Nanobody variants against tropinone reductase I

The target was tropinone reductase I from Pentapetalae, possibly one domain of the protein: MTALVTGGTRGIGHAVVEELAELGATVYTCSRNEEALNKCLQEWSVKGFKVNGCVCDVSSRPQRVKLIQNVSSAFHGKLNILVSSITPM

The starting nanobody, numbered sequentially along its chain, was: QVQLVESGGGLVQAGGSLRLSCAASGITSIMSYMAWYRQDPGKQRALVARIELDGTTKYDDSVKGRFTISRDNAKNTVHLQMNSLKPEDTAVYYCNAKDSDTGAIYWGQGTQVTVSS

The predicted pose of the binder on its target:
């Protein structure tokens, strides 16, 4: 099972990443904040979670296009679940 | 798929040397930075050395003059030459990198370095 969770480095997005990964999902996430993403990916790796991520500002259309390309490549075109943040920061 | 694989760790006596290597498989992009972190038991990972695409380096003060980071951009590899090793250098060493095209951040699984007195 594969999932994309936007805004996964804090708040509800972070909790969703961890819940899905705990259930055995392969998760891709993103954040505008490089440092936060790097730290979260480190912590998830220590827990044995299958999480990848990229630095991305989802308010930017070119960056959203790149994000979808990254996800498609990582999941070989097989995305099962999409969780997007609808709350402005 | 891009993965970072570390090698070169092991057991060495104080004053000795080791060379760590990290290779990125799935290699179509240049990394914007490559770095080594280390994690002592019970502590958070700390930056040891970082090298930018242009070759600019940064080192933790505790390893300056003893460790040298280098990268081979054509092979997407980074190395850490560790000289004059001390027992306090004992840690798991992790490779870390960011893809310049995709913005993806990767961590390796780590390699153990143990320095005996």
């Amino acid at each position: 099972m594969t999932a994309l969770v936007t805004g996964g480095t804090r708040g509800i997005g972070h909790a969703v990443v961890e819940e899905l990964a705990e259930l055995g999902a392969t998760v891709y996430t993103c954040s505008r904040n490089e440092e936060a993403l790097n730290k979260c990916l480190q912590e998830w790796s220590v827990k044995g979670f299958k999480v990848n991520g990229c630095v991305c500002d989802v308010s930017s259309r070119p960056q959203r296009v790149k994000l979808i390309q990254n996800v498609s490549s990582a999941f070989h075109g097989k995305l099962n679940i999409l969780v997007s943040s609808i709350t402005p920061m | 798929q891009v993965q970072l694989v570390e090698s070169g760790g092991g057991l060495v006596q104080a004053g000795g040397s080791l060379r760590l290597s990290c290779a990125a498989s799935g290699i179509t992009s240049i990394m914007s930075y490559m770095a080594w972190y280390r994690q002592d038991p019970g502590k958070q990972r700390a930056l040891v050395a970082r090298i930018e695409l242009d070759g600019t380096t940064k080192y933790d003060d505790s390893v300056k003059g003893r460790f040298t980071i280098s990268r081979d951009n054509a092979k997407n590899t980074v190395h850490l030459q560790m000289n004059s090793l001390k027992p306090e250098d004992t840690a798991v060493y992790y490779c870390n990198a960011k893809d310049s095209d995709t913005g993806a951040i990767y961590w390796g699984q780590g390699t153990q370095v143990t320095v005996s007195s």

All structures and effects described here were predicted by computation, and none was measured in an experiment.

1. The substitutions A104F and I105F, both in the nanobody's CDR3, were strongly disfavored by the calculation. In the parent (the best design so far, here the starting one), A104 only grazed target Y28, G53 and C54. I105 packed against L37, N38 and L41 on a target helix while its backbone hydrogen-bonded to that of G53 in a target strand. The variant had no reliable binding pose. Two aromatic rings may have crowded the backbone pairing, but neither could be blamed individually.

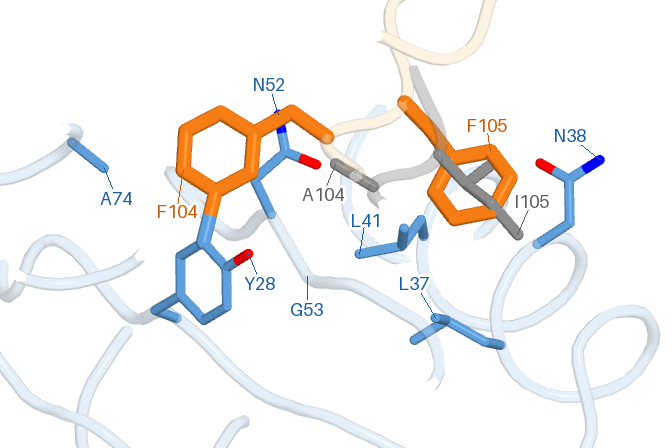
A104F and I105F near target Y28, L37, N38, L41 and G53, with old side chains in gray, new ones in orange and target residues in blue. Only one of the repeated predictions is pictured each time, with dashes for its possible hydrogen bonds; the text counts only contacts that most of the models share.

2. With I105V alone, the nanobody was much less likely to bind, by the model. Valine keeps isoleucine's branch at the beta carbon but is one carbon shorter, and this small change left no dependable pose. The lost carbon probably helped the side chain reach target L37, N38 and L41.

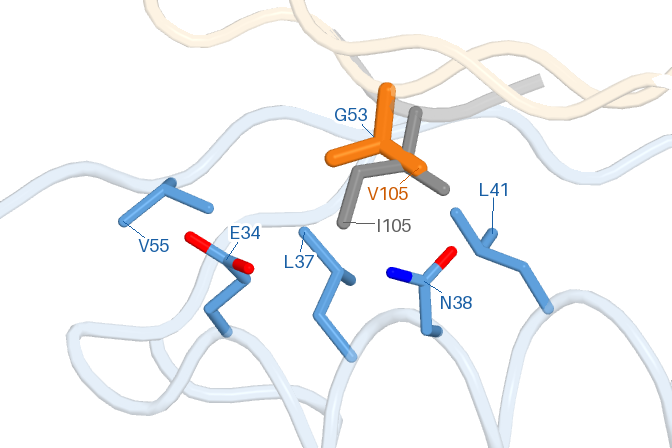
I105V among target L37, N38, L41, G53 and V55.

3. The substitution I105T was predicted to be severely damaging. Threonine is about the size of valine and would bring a hydroxyl toward the target's L37 and L41. The complex could not be modelled with confidence, plausibly because the side chain was both too short and too polar to replace isoleucine's packing.

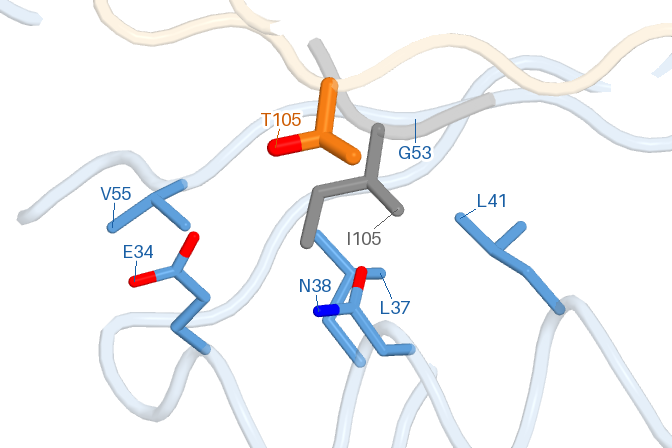
I105T beside target L37, N38, L41 and V55.

4. A variant combining Y33F in CDR1 with I105L in CDR3 was predicted to bind more tightly, and it became the parent. L105 kept the backbone hydrogen bond to target G53 and the packing on L37, N38 and L41, and it also reached E34 and V55. Leucine has the same atoms as isoleucine but branches farther from the backbone, which may have let it fill the space between helix and strand more fully. F33, like the tyrosine before it, only brushed target E34 and N38. The contacts therefore pointed toward L105, although the two substitutions were not tested separately.

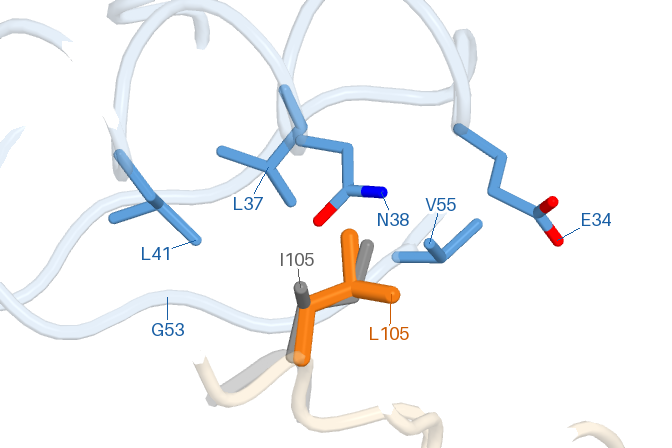
I105L with target E34, L37, N38, L41, G53 and V55.

5. Pairing D101S with L105Y in CDR3 was computed to be highly unfavorable. The parent's D101 had a hydrogen bond to target K66 through its backbone, which serine could in principle also make, though without a negative charge near the lysine. Tyrosine put a large ring and a hydroxyl where leucine had fitted between target L37, L41 and V55. No credible pose emerged, and either change could have been responsible.

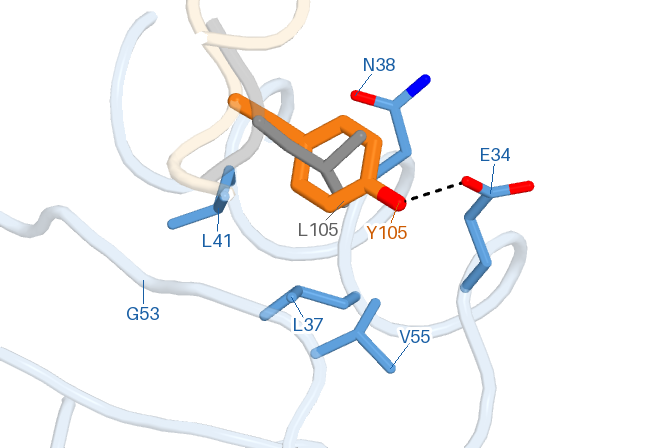
L105Y near target E34, L37, N38, L41 and V55.

6. Three CDR3 substitutions, G103Q, A104G and Y106H, were together favored by the calculation, and all were carried into the new parent. Q103 kept glycine's backbone hydrogen bond with target V55 and added a side chain that packed on that valine. G104 stayed in faint contact with target G53 and C54 but no longer touched Y28, and neither tyrosine nor histidine at 106 had a steady target contact. Elsewhere, binder D101 lost its backbone hydrogen bond to target K66. The added packing on V55 was a plausible source of the gain, but the share of each substitution remained unknown.

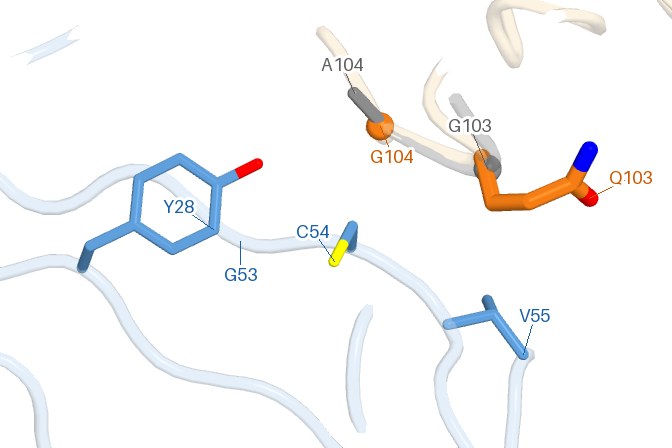
G103Q and A104G beside target Y28, G53, C54 and V55.

7. L105G made the nanobody far less likely to bind, by the model. The parent's leucine packed on target E34, L37, N38 and V55, and removing that side chain left no trustworthy pose. Glycine can still form a backbone hydrogen bond, so the result suggested that pairing with target G53 depended on support from side-chain packing. Glycine's flexibility may also have loosened the loop, especially next to binder G104.

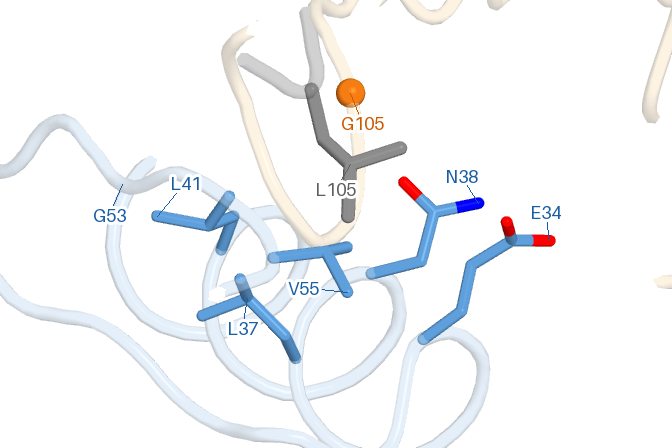
L105G, overlaid on the parent's pose, with target E34, L37, N38, L41 and V55.

8. The calculation heavily disfavored Q103Y combined with L105A. Both parent residues paired with the target strand through their backbones and packed on its V55. Tyrosine added bulk at 103, while alanine left only a methyl group at 105, and the variant found no convincing pose. Given the earlier results with small residues at 105, alanine could have been enough to explain this, so little was learned about Y103.

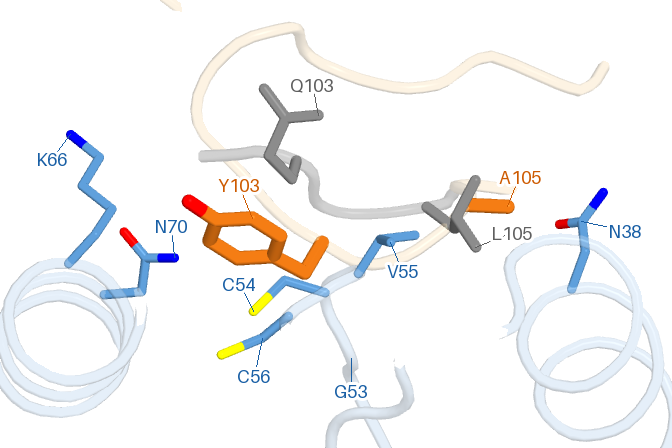
Q103Y and L105A, overlaid on the parent's pose, near target N38, G53, C54, V55 and N70.

9. A variant carrying D101T and L105F was predicted to bind much more weakly. In this parent, D101 formed a salt bridge with target K66, which neutral threonine could not preserve. Phenylalanine kept position 105 hydrophobic but replaced leucine's flexible branch with a wider, rigid ring. The binding pose became uncertain, perhaps through lost charge pairing, poor fit, or both.

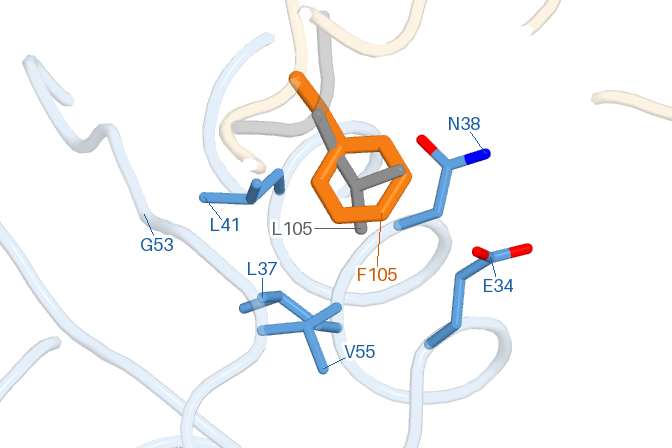
L105F among target E34, L37, N38, L41 and V55.

10. The single substitution G104R was computed to be unfavorable. Whereas glycine had only skimmed target G53 and C54, arginine hydrogen-bonded to target N52 and packed against it, and binder F33 gained packing on target E34. However, binder K98 lost its packing on target V55, and binder L105 lost its packing on E34. Accommodating arginine apparently shifted the loop, and the new contacts may not have repaid those it disturbed.

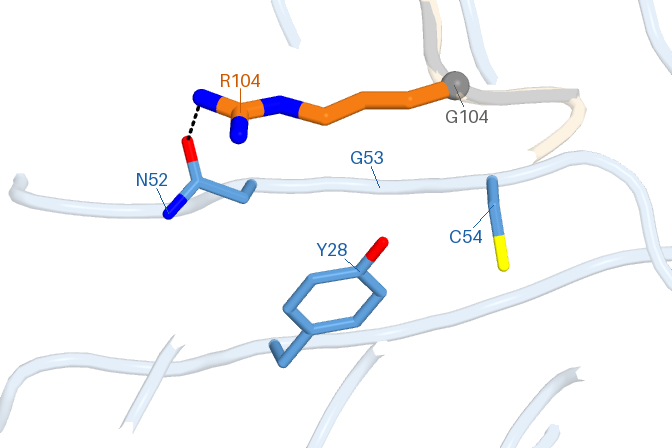
G104R next to target Y28, N52, G53 and C54.

11. R50Y in CDR2, together with T102I in CDR3, was predicted to be very damaging. The parent's R50 formed a salt bridge with target E34, and T102 packed on target N70 and hydrogen-bonded to it through the backbone. Tyrosine removed the positive charge, and isoleucine placed a larger, nonpolar group against a polar amide. Either could account for the absence of a well-defined pose.

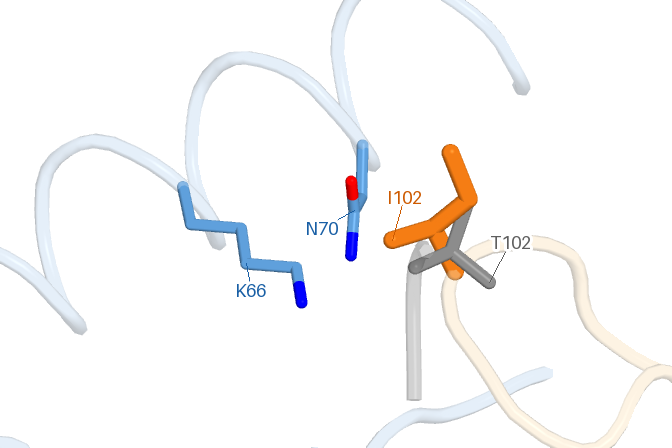
T102I near target K66 and N70.

12. The combination of R50F, N96F and L105W was far less likely to bind, by the model. Aromatic rings replaced the arginine that paired with target E34, the CDR3 asparagine that hydrogen-bonded to target N38, and the leucine that lay between helix and strand. No reliable complex was obtained. Phenylalanine could supply neither polar interaction, and tryptophan was probably too large, but these effects could not be separated.

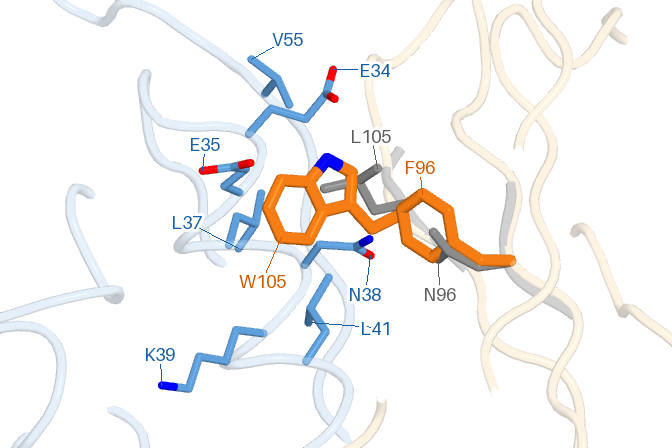
N96F and L105W, overlaid on the parent's pose, with target E34, L37, N38, L41 and V55.

13. F33W in CDR1 was predicted to be advantageous, and this variant became the parent. Phenylalanine had made only glancing contact with target E34, whereas tryptophan packed on it and formed a hydrogen bond. Binder K98 also gained packing on E34. Tryptophan offers a broad ring to lie against the glutamate's carbon chain and an NH to donate to its carboxylate, which likely explained the gain. Because it was the only substitution, the improvement could be assigned to it.

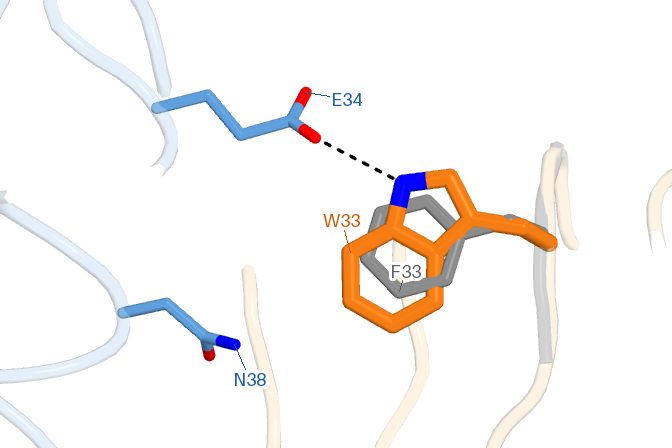
F33W beside target E34 and N38.

14. Introducing N96H, G104F and L105H into CDR3 was computed to be strongly unfavorable. Histidine can form hydrogen bonds, but its shape might not have reproduced the one from N96 to target N38. Phenylalanine added bulk beside target G53 and C54, and H105 put a polar ring where leucine had packed on target L37, L41 and V55. The model gave no dependable pose, leaving the individual effects unresolved.

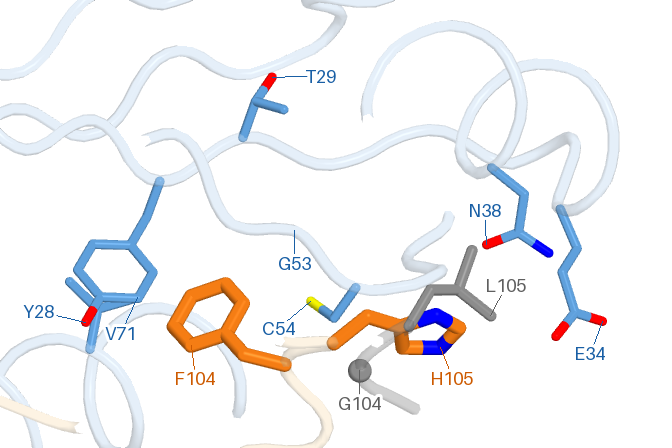
G104F and L105H near target Y28, E34, N38, G53 and C54.

15. With N96F and L105V, the nanobody was predicted to bind far more weakly. F96 could not keep the side-chain hydrogen bond to target N38, and V105 had less reach than the leucine that spanned helix and strand. No convincing pose remained. Valine alone had already been very damaging at 105 in the starting design, so this variant did not establish how much N96 mattered.

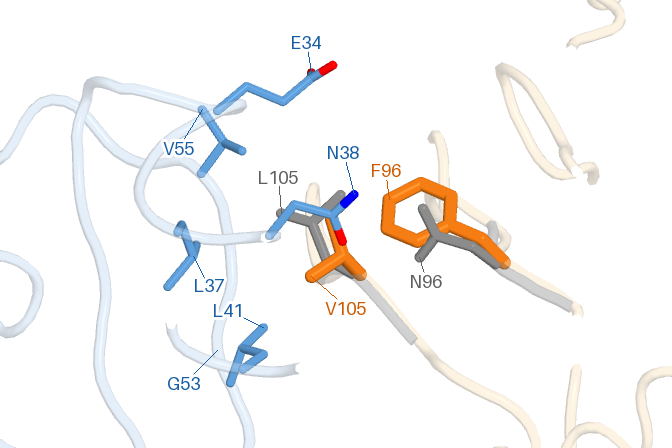
N96F and L105V, overlaid on the parent's pose, among target E34, L37, N38, L41 and V55.

16. The pair W33N and Q103V was sharply disfavored by the calculation. Asparagine can donate a hydrogen bond, but it lacks the reach and surface with which W33 met target E34. Valine could in principle keep the backbone bond from Q103 to target V55, although its branch may have crowded the paired backbones. The variant could not be placed with confidence, and the contacts did not show which change was responsible.

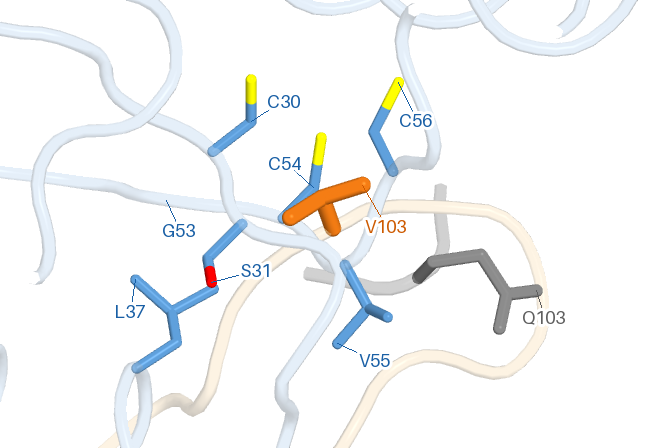
Q103V, overlaid on the parent's pose, near target G53, C54, V55 and C56.

The best design overall was variant 13, which differed from the start by Y33W, G103Q, A104G, I105L and Y106H. It had a confidently modelled interface and was predicted to bind much more tightly than the starting nanobody.

Its sequence was: QVQLVESGGGLVQAGGSLRLSCAASGITSIMSWMAWYRQDPGKQRALVARIELDGTTKYDDSVKGRFTISRDNAKNTVHLQMNSLKPEDTAVYYCNAKDSDTQGLHWGQGTQVTVSS

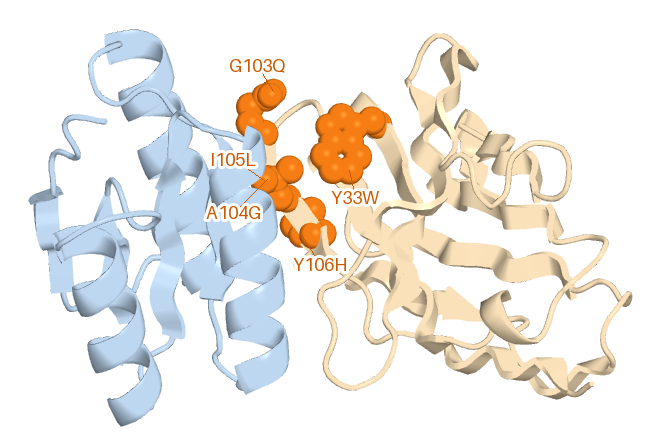
The whole final complex, with the target in pale blue, the nanobody in pale orange and the side chains that differ from the start as orange spheres.

For this target, the predictions favored a CDR3 that paired its backbone with the strand at G53 and V55 while packing against the neighboring helix. Binder position 105 was central and called for a medium-sized aliphatic side chain, with leucine in the best design and isoleucine also workable. Valine, threonine and glycine were each very damaging alone, and every variant with alanine or a ring there fared badly, though always alongside other changes. Glutamine at 103, packing on target V55, and a small residue at 104 belonged to the preferred loop. Arginine at 104 was disfavored despite its new contacts.

Around this core, the predictions favored tryptophan at binder position 33 to pack on target E34 and donate a hydrogen bond to it. The best design also kept salt bridges from binder K98 to target E34 and from D101 to K66, and hydrogen bonds from binder N96 to target N38 and from the T102 backbone to N70. In the framework, W107 hydrogen-bonded to target N38 and packed on N38, L41 and Q42, while R45 packed on Q42. None of these supporting residues was changed in isolation, nor was binder R50, which paired with E34 in an earlier parent. The calculations thus favored keeping these polar partners, and avoiding both a loss of packing at 105 and added bulk at 104 or 105.